# A nanobody interface with a DUF6455 protein

The target is a DUF6455 domain-containing protein from Rhodobacterales: MSDRETLRRHAGLVDKMATTLGVDLQEVAIEGSLRFDEISDAVLRCAECPNPGHCEAFLARYPAASKAPEYCRNTELLSRLIP

The starting nanobody, and first running best, is: DVQLVESGGGLVQPGGSLRLSCAASGFTFRAYLMGWFRQAPGKEREFIGTISGRGGRTWYAVSEKGRFTISRDNSKNTLYLQMNSLRPEDTAVYYCAREDFFSPDDEGDYWGQGTLVTVSS

The site is helical, spanning target Asp3 to Asp15 and Phe36 to Glu48, and mixes charged side chains with hydrophobic ones. Numbering is sequential along each chain, following no antibody scheme, and residues belong to the binder unless marked as the target's. All structures and binding outcomes here are computed predictions, not laboratory measurements.

## CDR2 and the neighbouring loops

The first mutant has arginine in place of Leu33, glutamine in place of Ser52 and phenylalanine in place of Trp59. Leu33 in CDR1 rests on target Ser40 and Leu44. In CDR2, Ser52 hydrogen-bonds to target Asp41, and Trp59 covers target Thr6, Leu7 and Ala47. What happens to predicted binding is that it drops sharply. No reliable pose emerges, so new contacts cannot be read.

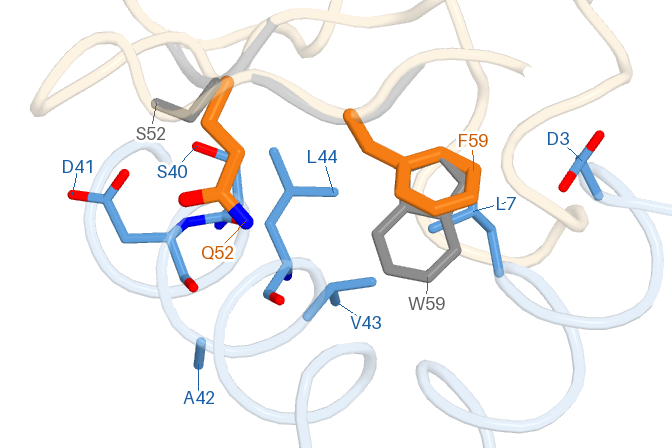
Phenylalanine for Trp59 and glutamine for Ser52, overlaid on the earlier pose, with old side chains gray, new ones orange and target residues, including Leu7 and Asp41, blue. Here and below, any dashes link polar atoms that lie close in one sampled model; only those that persist from model to model count as bonds in the text.

Next comes tyrosine in place of Thr58, a CDR2 residue that grazes target Leu44. The short version: likely worse binding. The pose is uncertain, and so faint an original contact does not explain the loss.

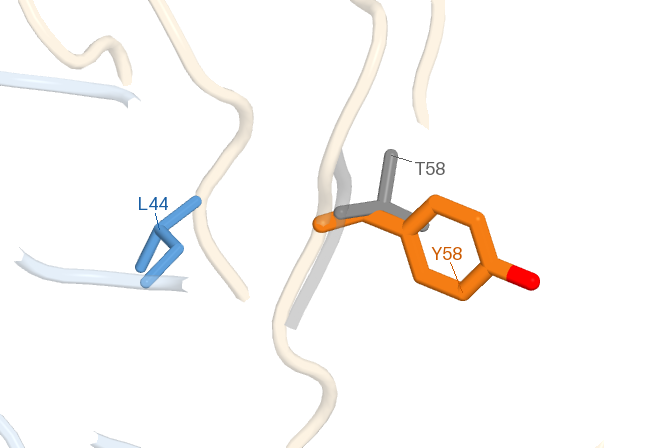
Tyrosine for Thr58, with target Leu44.

Another mutant puts asparagine in place of Ala31, leucine in place of Trp59 and glutamate in place of Asp105. Ala31 in CDR1 brushes target Phe36 and Asp37, while Asp105 in CDR3 has a backbone hydrogen bond with target Arg8. By the model's reckoning, this is a far weaker binder than the running best. It has no dependable pose. Losing the broad tryptophan ring may matter, but that change is not isolated.

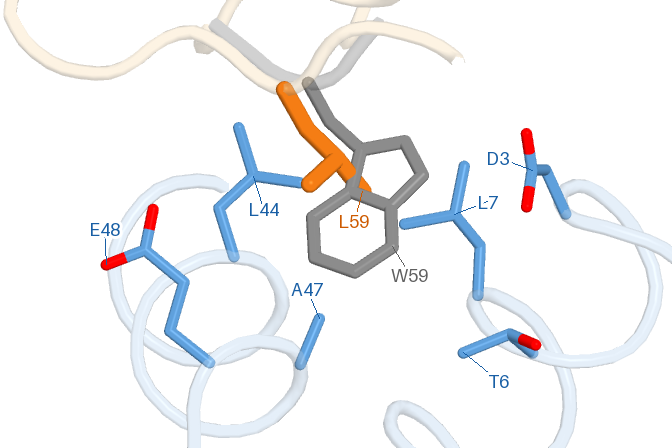
Leucine for Trp59, with target Thr6, Leu7 and Ala47.

Valine in place of Leu33 is paired with glutamine in place of Arg57. This CDR2 arginine lies against target Leu44 and the like-charged Arg45, and forms a salt bridge with target Glu48. The pair makes predicted binding much weaker. The geometry is unresolved, though valine has less reach and glutamine lacks the charge for a salt bridge.

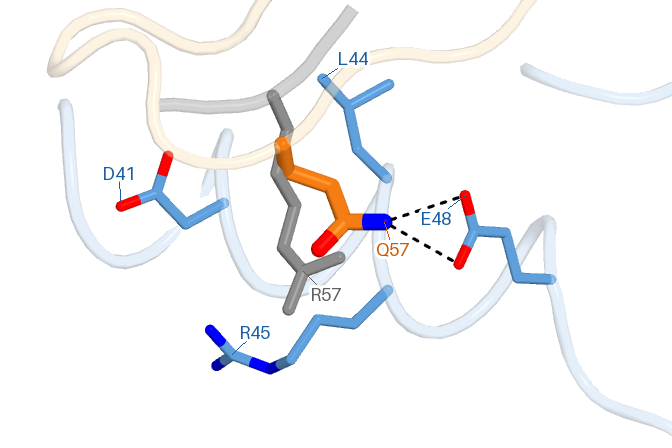
Glutamine for Arg57, with target Leu44, Arg45 and Glu48.

Serine in place of Arg57 comes with two CDR3 changes, isoleucine in place of Glu99 and aspartate in place of Glu107. Glu99 forms a salt bridge with target Arg4, whereas Glu107 has no lasting partner. The modelled interaction loses much strength against the running best. No pose is trustworthy, but removing charge pairs is a plausible cause.

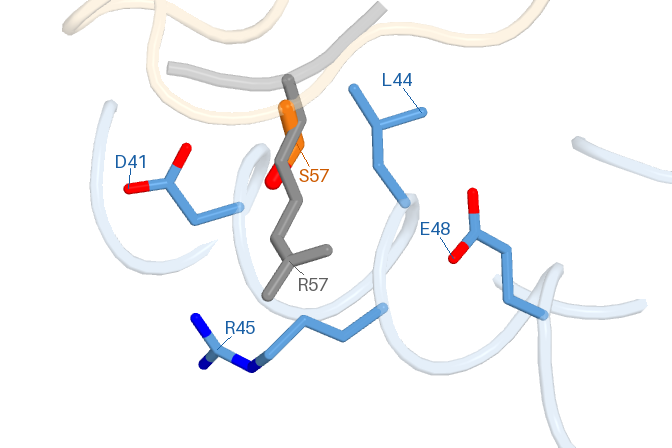
Serine for Arg57, with target Asp41, Arg45 and Glu48.

## Around target Leu7 and Ser40

The next mutant has alanine in place of Ile51, lysine in place of Gly53 and leucine in place of Phe101. In CDR2, Ile51 skims target Leu44 and Gly53 makes a backbone hydrogen bond to target Ser40. Phe101 in CDR3 nestles against target Arg4, Leu7 and Arg8. Predicted binding goes down steeply. Without a settled pose, crowding at position 53 and loss of the aromatic ring remain only possibilities.

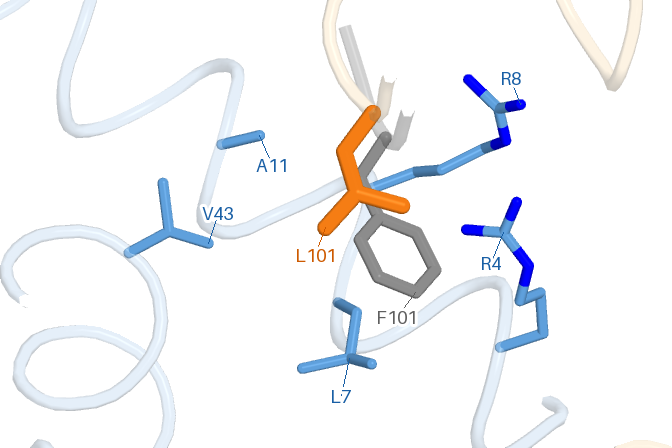
Leucine for Phe101, with target Arg4, Leu7 and Arg8.

Valine in place of Leu33 now joins leucine in place of Phe101, altering the side chains that meet target Leu44 and Leu7 respectively. In short: likely worse binding. The placement is unclear, but both replacements are smaller and may cover these hydrophobic surfaces less fully.

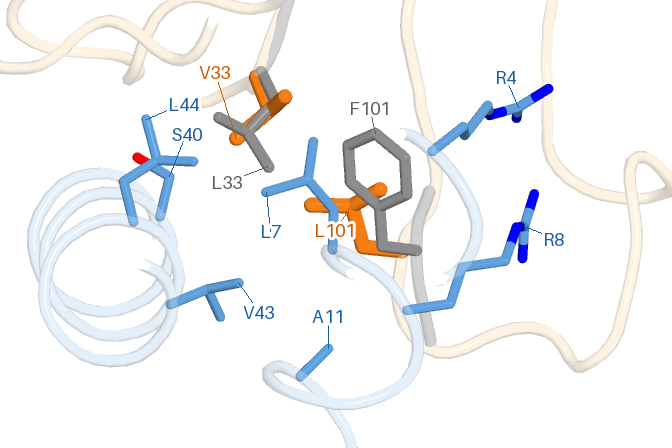
Leucine for Phe101 and valine for Leu33, with target Leu7, Ser40 and Leu44.

Leucine in place of Gly53, isoleucine in place of Thr58 and arginine in place of Phe101 revisit the contacts with target Ser40, Leu44 and Leu7. The model rates this a much weaker binder than the running best, and cannot place it reliably. One suspect is the new positive charge, which target Arg4 and Arg8 could repel.

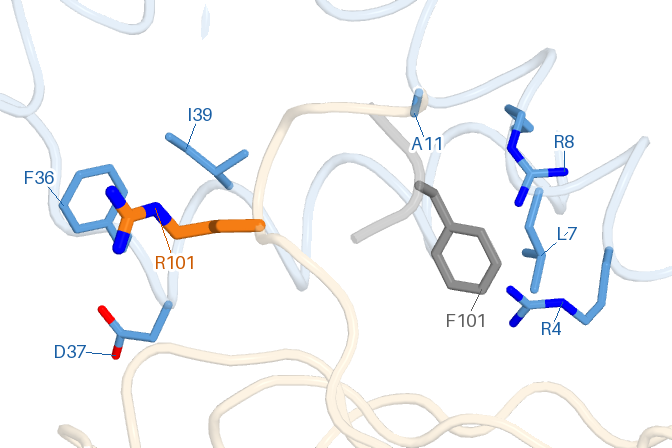
Arginine for Phe101, overlaid on the earlier pose, with target Arg4, Leu7 and Arg8.

Glutamine in place of Ser52 is then tried alone. The serine sits against target Ser40 and hydrogen-bonds to target Asp41. This change makes predicted binding far weaker. No clear pose results. Glutamine can also form hydrogen bonds, but is probably too long for this spot.

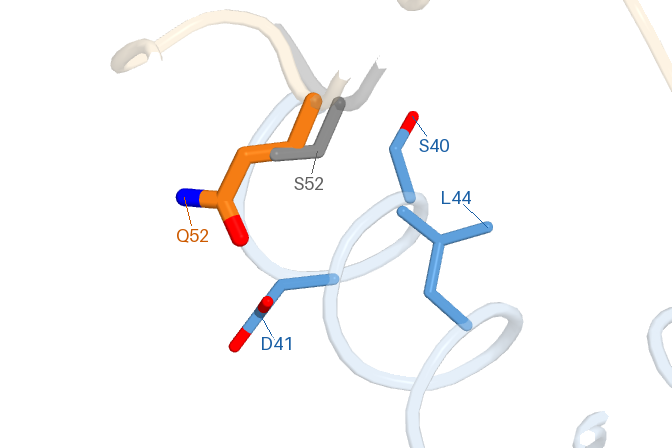
Glutamine for Ser52, with target Ser40, Asp41 and Leu44.

Asparagine in place of Leu33 and aspartate in place of Ser52, both touching target Ser40, accompany serine in place of Asp106, a CDR3 residue that grazes target Arg4 and Arg8. The computed interaction loses a great deal of strength. Its pose is undetermined, but Asp52 could repel target Asp41, and polar Asn33 seems a poor partner for target Leu44.

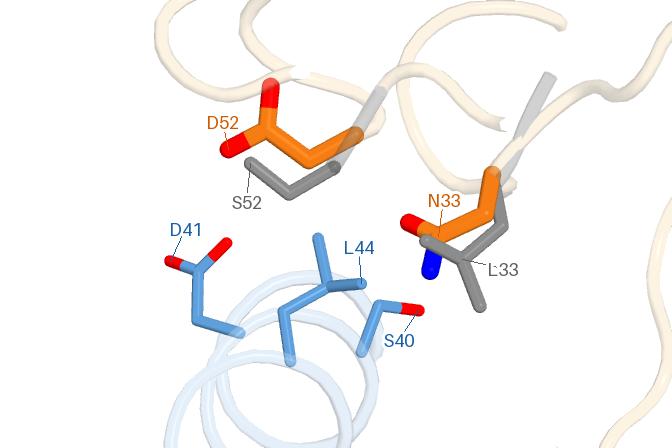
Aspartate for Ser52 and asparagine for Leu33, with target Ser40, Asp41 and Leu44.

Glutamate in place of Trp59 and valine in place of Phe101 replace rings that both touch target Leu7. What happens to predicted binding is that it falls a long way. No convincing pose remains, perhaps because that leucine loses much of its hydrophobic cover.

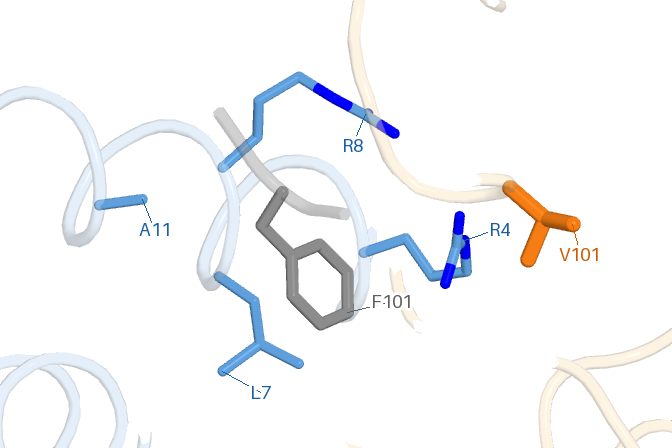
Valine for Phe101, overlaid on the earlier pose, with target Arg4, Leu7 and Arg8.

## Around target Ala11, Asp37 and Asp41

Serine in place of Arg57, the partner of target Glu48, is combined with tyrosine in place of Phe102, whose CDR3 ring contacts target Ala11, Asp15, Ile39 and Val43. The short version: likely much worse binding. With no secure pose, the lost salt bridge and the added ring hydroxyl are both candidates.

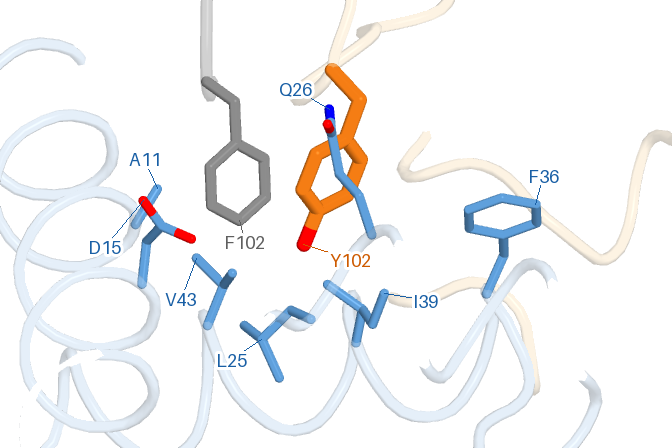
Tyrosine for Phe102, overlaid on the earlier pose, with target Ala11, Asp15, Ile39 and Val43.

The same two changes return alongside aspartate in place of Arg30, a CDR1 residue that brushes target Asp37. By the model's reckoning, this is a stronger binder than the running best, and all three changes are carried forward.

Ser57 hydrogen-bonds to target Asp41 through both backbone and side chain, and touches target Leu44. Tyr102 lies against target Ala11 and Asp15, hydrogen-bonding to that alanine's backbone. Only Asp30 separates this mutant from the previous one, so it makes the difference in this setting. Its contacts do not explain why, as it still only brushes target Asp37.

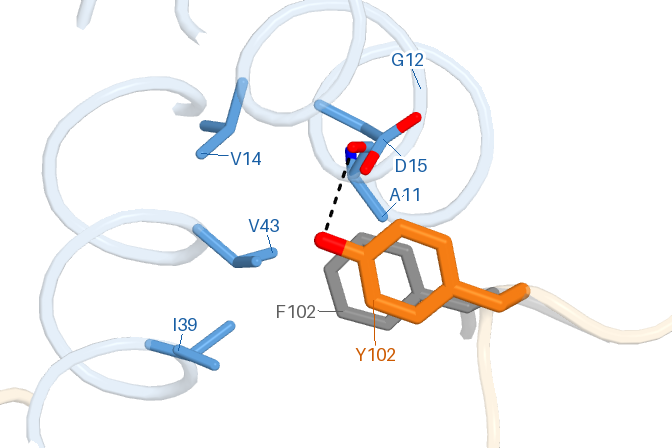
Tyrosine for Phe102, with target Ala11, Asp15, Ile39 and Val43.

Phenylalanine in place of Tyr102 removes the hydroxyl from the ring beside target Ala11 and Asp15. The predicted interaction gains strength over the running best, so Phe102 is kept with Asp30 and Ser57. The ring now meets target Ala11, Ile39 and Val43, suggesting that hydrophobic contact is worth more here than the hydrogen bond.

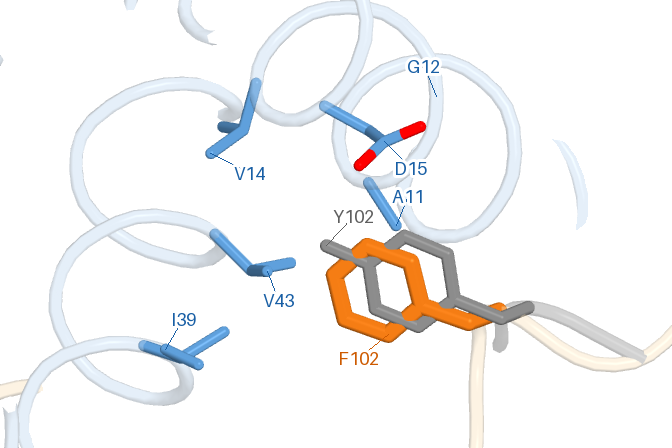
Phenylalanine for Tyr102, with target Ala11, Ile39 and Val43.

In CDR2, lysine in place of Arg54 comes with tyrosine in place of Gly56. Arg54 forms a salt bridge with target Asp37 but also lies against target Arg35, while Gly56 skims target Asp41. The pair makes predicted binding stronger, and both changes are kept.

Lys54 touches target Asp37 without the salt bridge, Tyr56 rests on target Asp41, and Ser57 loses its backbone hydrogen bond to that residue. Added ring contact or less repulsion from target Arg35 may outweigh these losses, but the two effects cannot be separated.

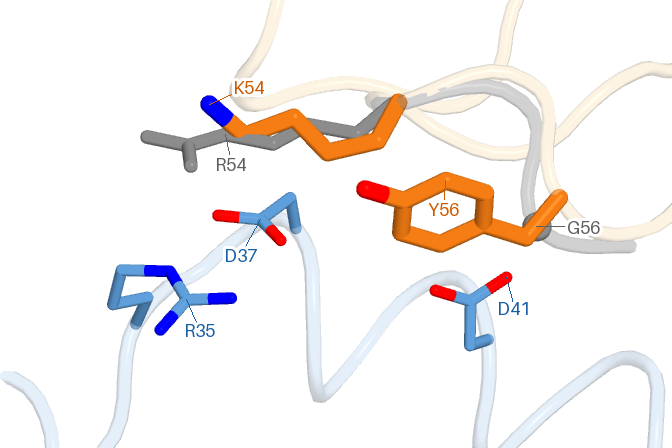
Lysine for Arg54 and tyrosine for Gly56, with target Arg35, Asp37 and Asp41.

## The acidic residues of CDR3

Tyrosine in place of Asp105 alters a residue that has a backbone hydrogen bond with target Arg8. Predicted binding goes down sharply. Tyr105 instead meets target Phe36, while Phe102 leaves target Ala11 and Val43 for target Leu25 and Gln26. The binder appears to shift, possibly because a bulky neutral ring suits the basic patch less well than a small acid.

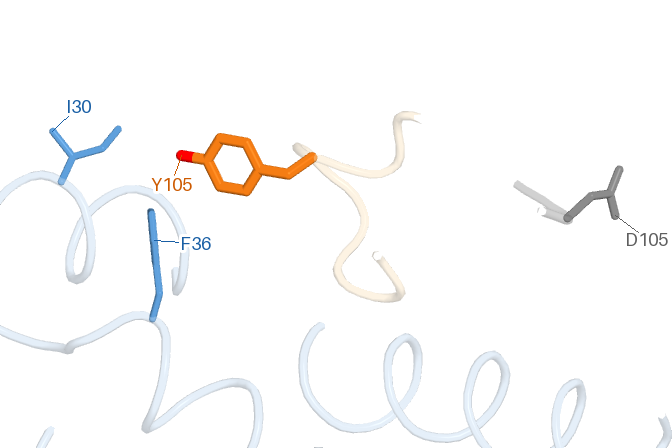
Tyrosine for Asp105, with the old binder overlaid on the new pose beside target Ile30 and Phe36.

Leucine in place of Glu99 is paired with asparagine in place of Asp106. In the running best, both acids form salt bridges with target Arg4, and Asp106 also pairs with target Arg8. The modelled interaction loses much strength against the running best. No reliable pose is found, and lost charge complementarity is the likely reason.

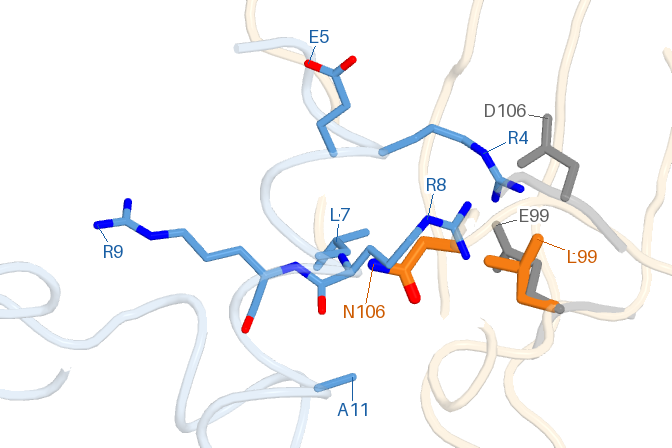
Asparagine for Asp106 and leucine for Glu99, overlaid on the earlier pose, with target Arg4 and Arg8.

## The whole interface

The best design overall differs from the start by Asp30, Lys54, Tyr56 and Ser57. It is predicted to bind far better than the start, with a confidently modelled interface.

Its sequence is: DVQLVESGGGLVQPGGSLRLSCAASGFTFDAYLMGWFRQAPGKEREFIGTISGKGYSTWYAVSEKGRFTISRDNSKNTLYLQMNSLRPEDTAVYYCAREDFFSPDDEGDYWGQGTLVTVSS

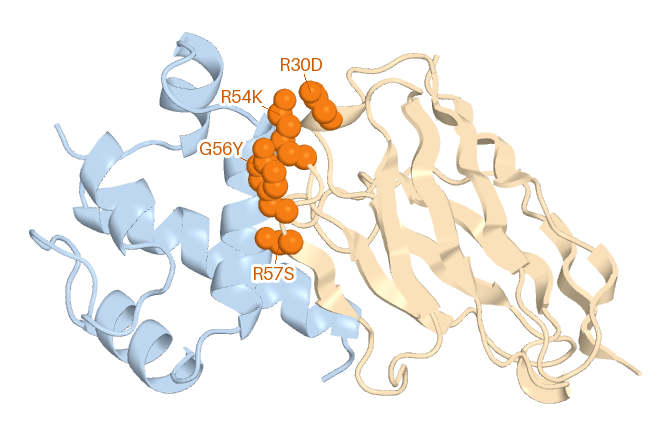
The final complex, with the target pale blue, the binder pale orange and side chains that differ from the start as orange spheres.

The predictions favor a hydrophobic centre. Leu33 meets target Leu44, the rings of Trp59, Phe101 and framework Phe47 gather around target Leu7, and phenylalanine is preferred to tyrosine at position 102, against target Ala11, Ile39 and Val43. Beside target Ser40 and Asp41, they favor the small hydrogen-bonding residues Ser52 and Gly53. Ser57 is favored only in the company of Asp30, and Lys54 and Tyr56 are supported as a pair. Target Arg4 and Arg8 call for an acidic CDR3, supplied by Glu99, Asp105, Asp106 and Asp109.

Single changes argue against glutamine at position 52 and tyrosine at 58 or 105. Combined changes warn, less specifically, against shrinking the hydrophobic side chains, enlarging Gly53 or neutralizing the CDR3 acids.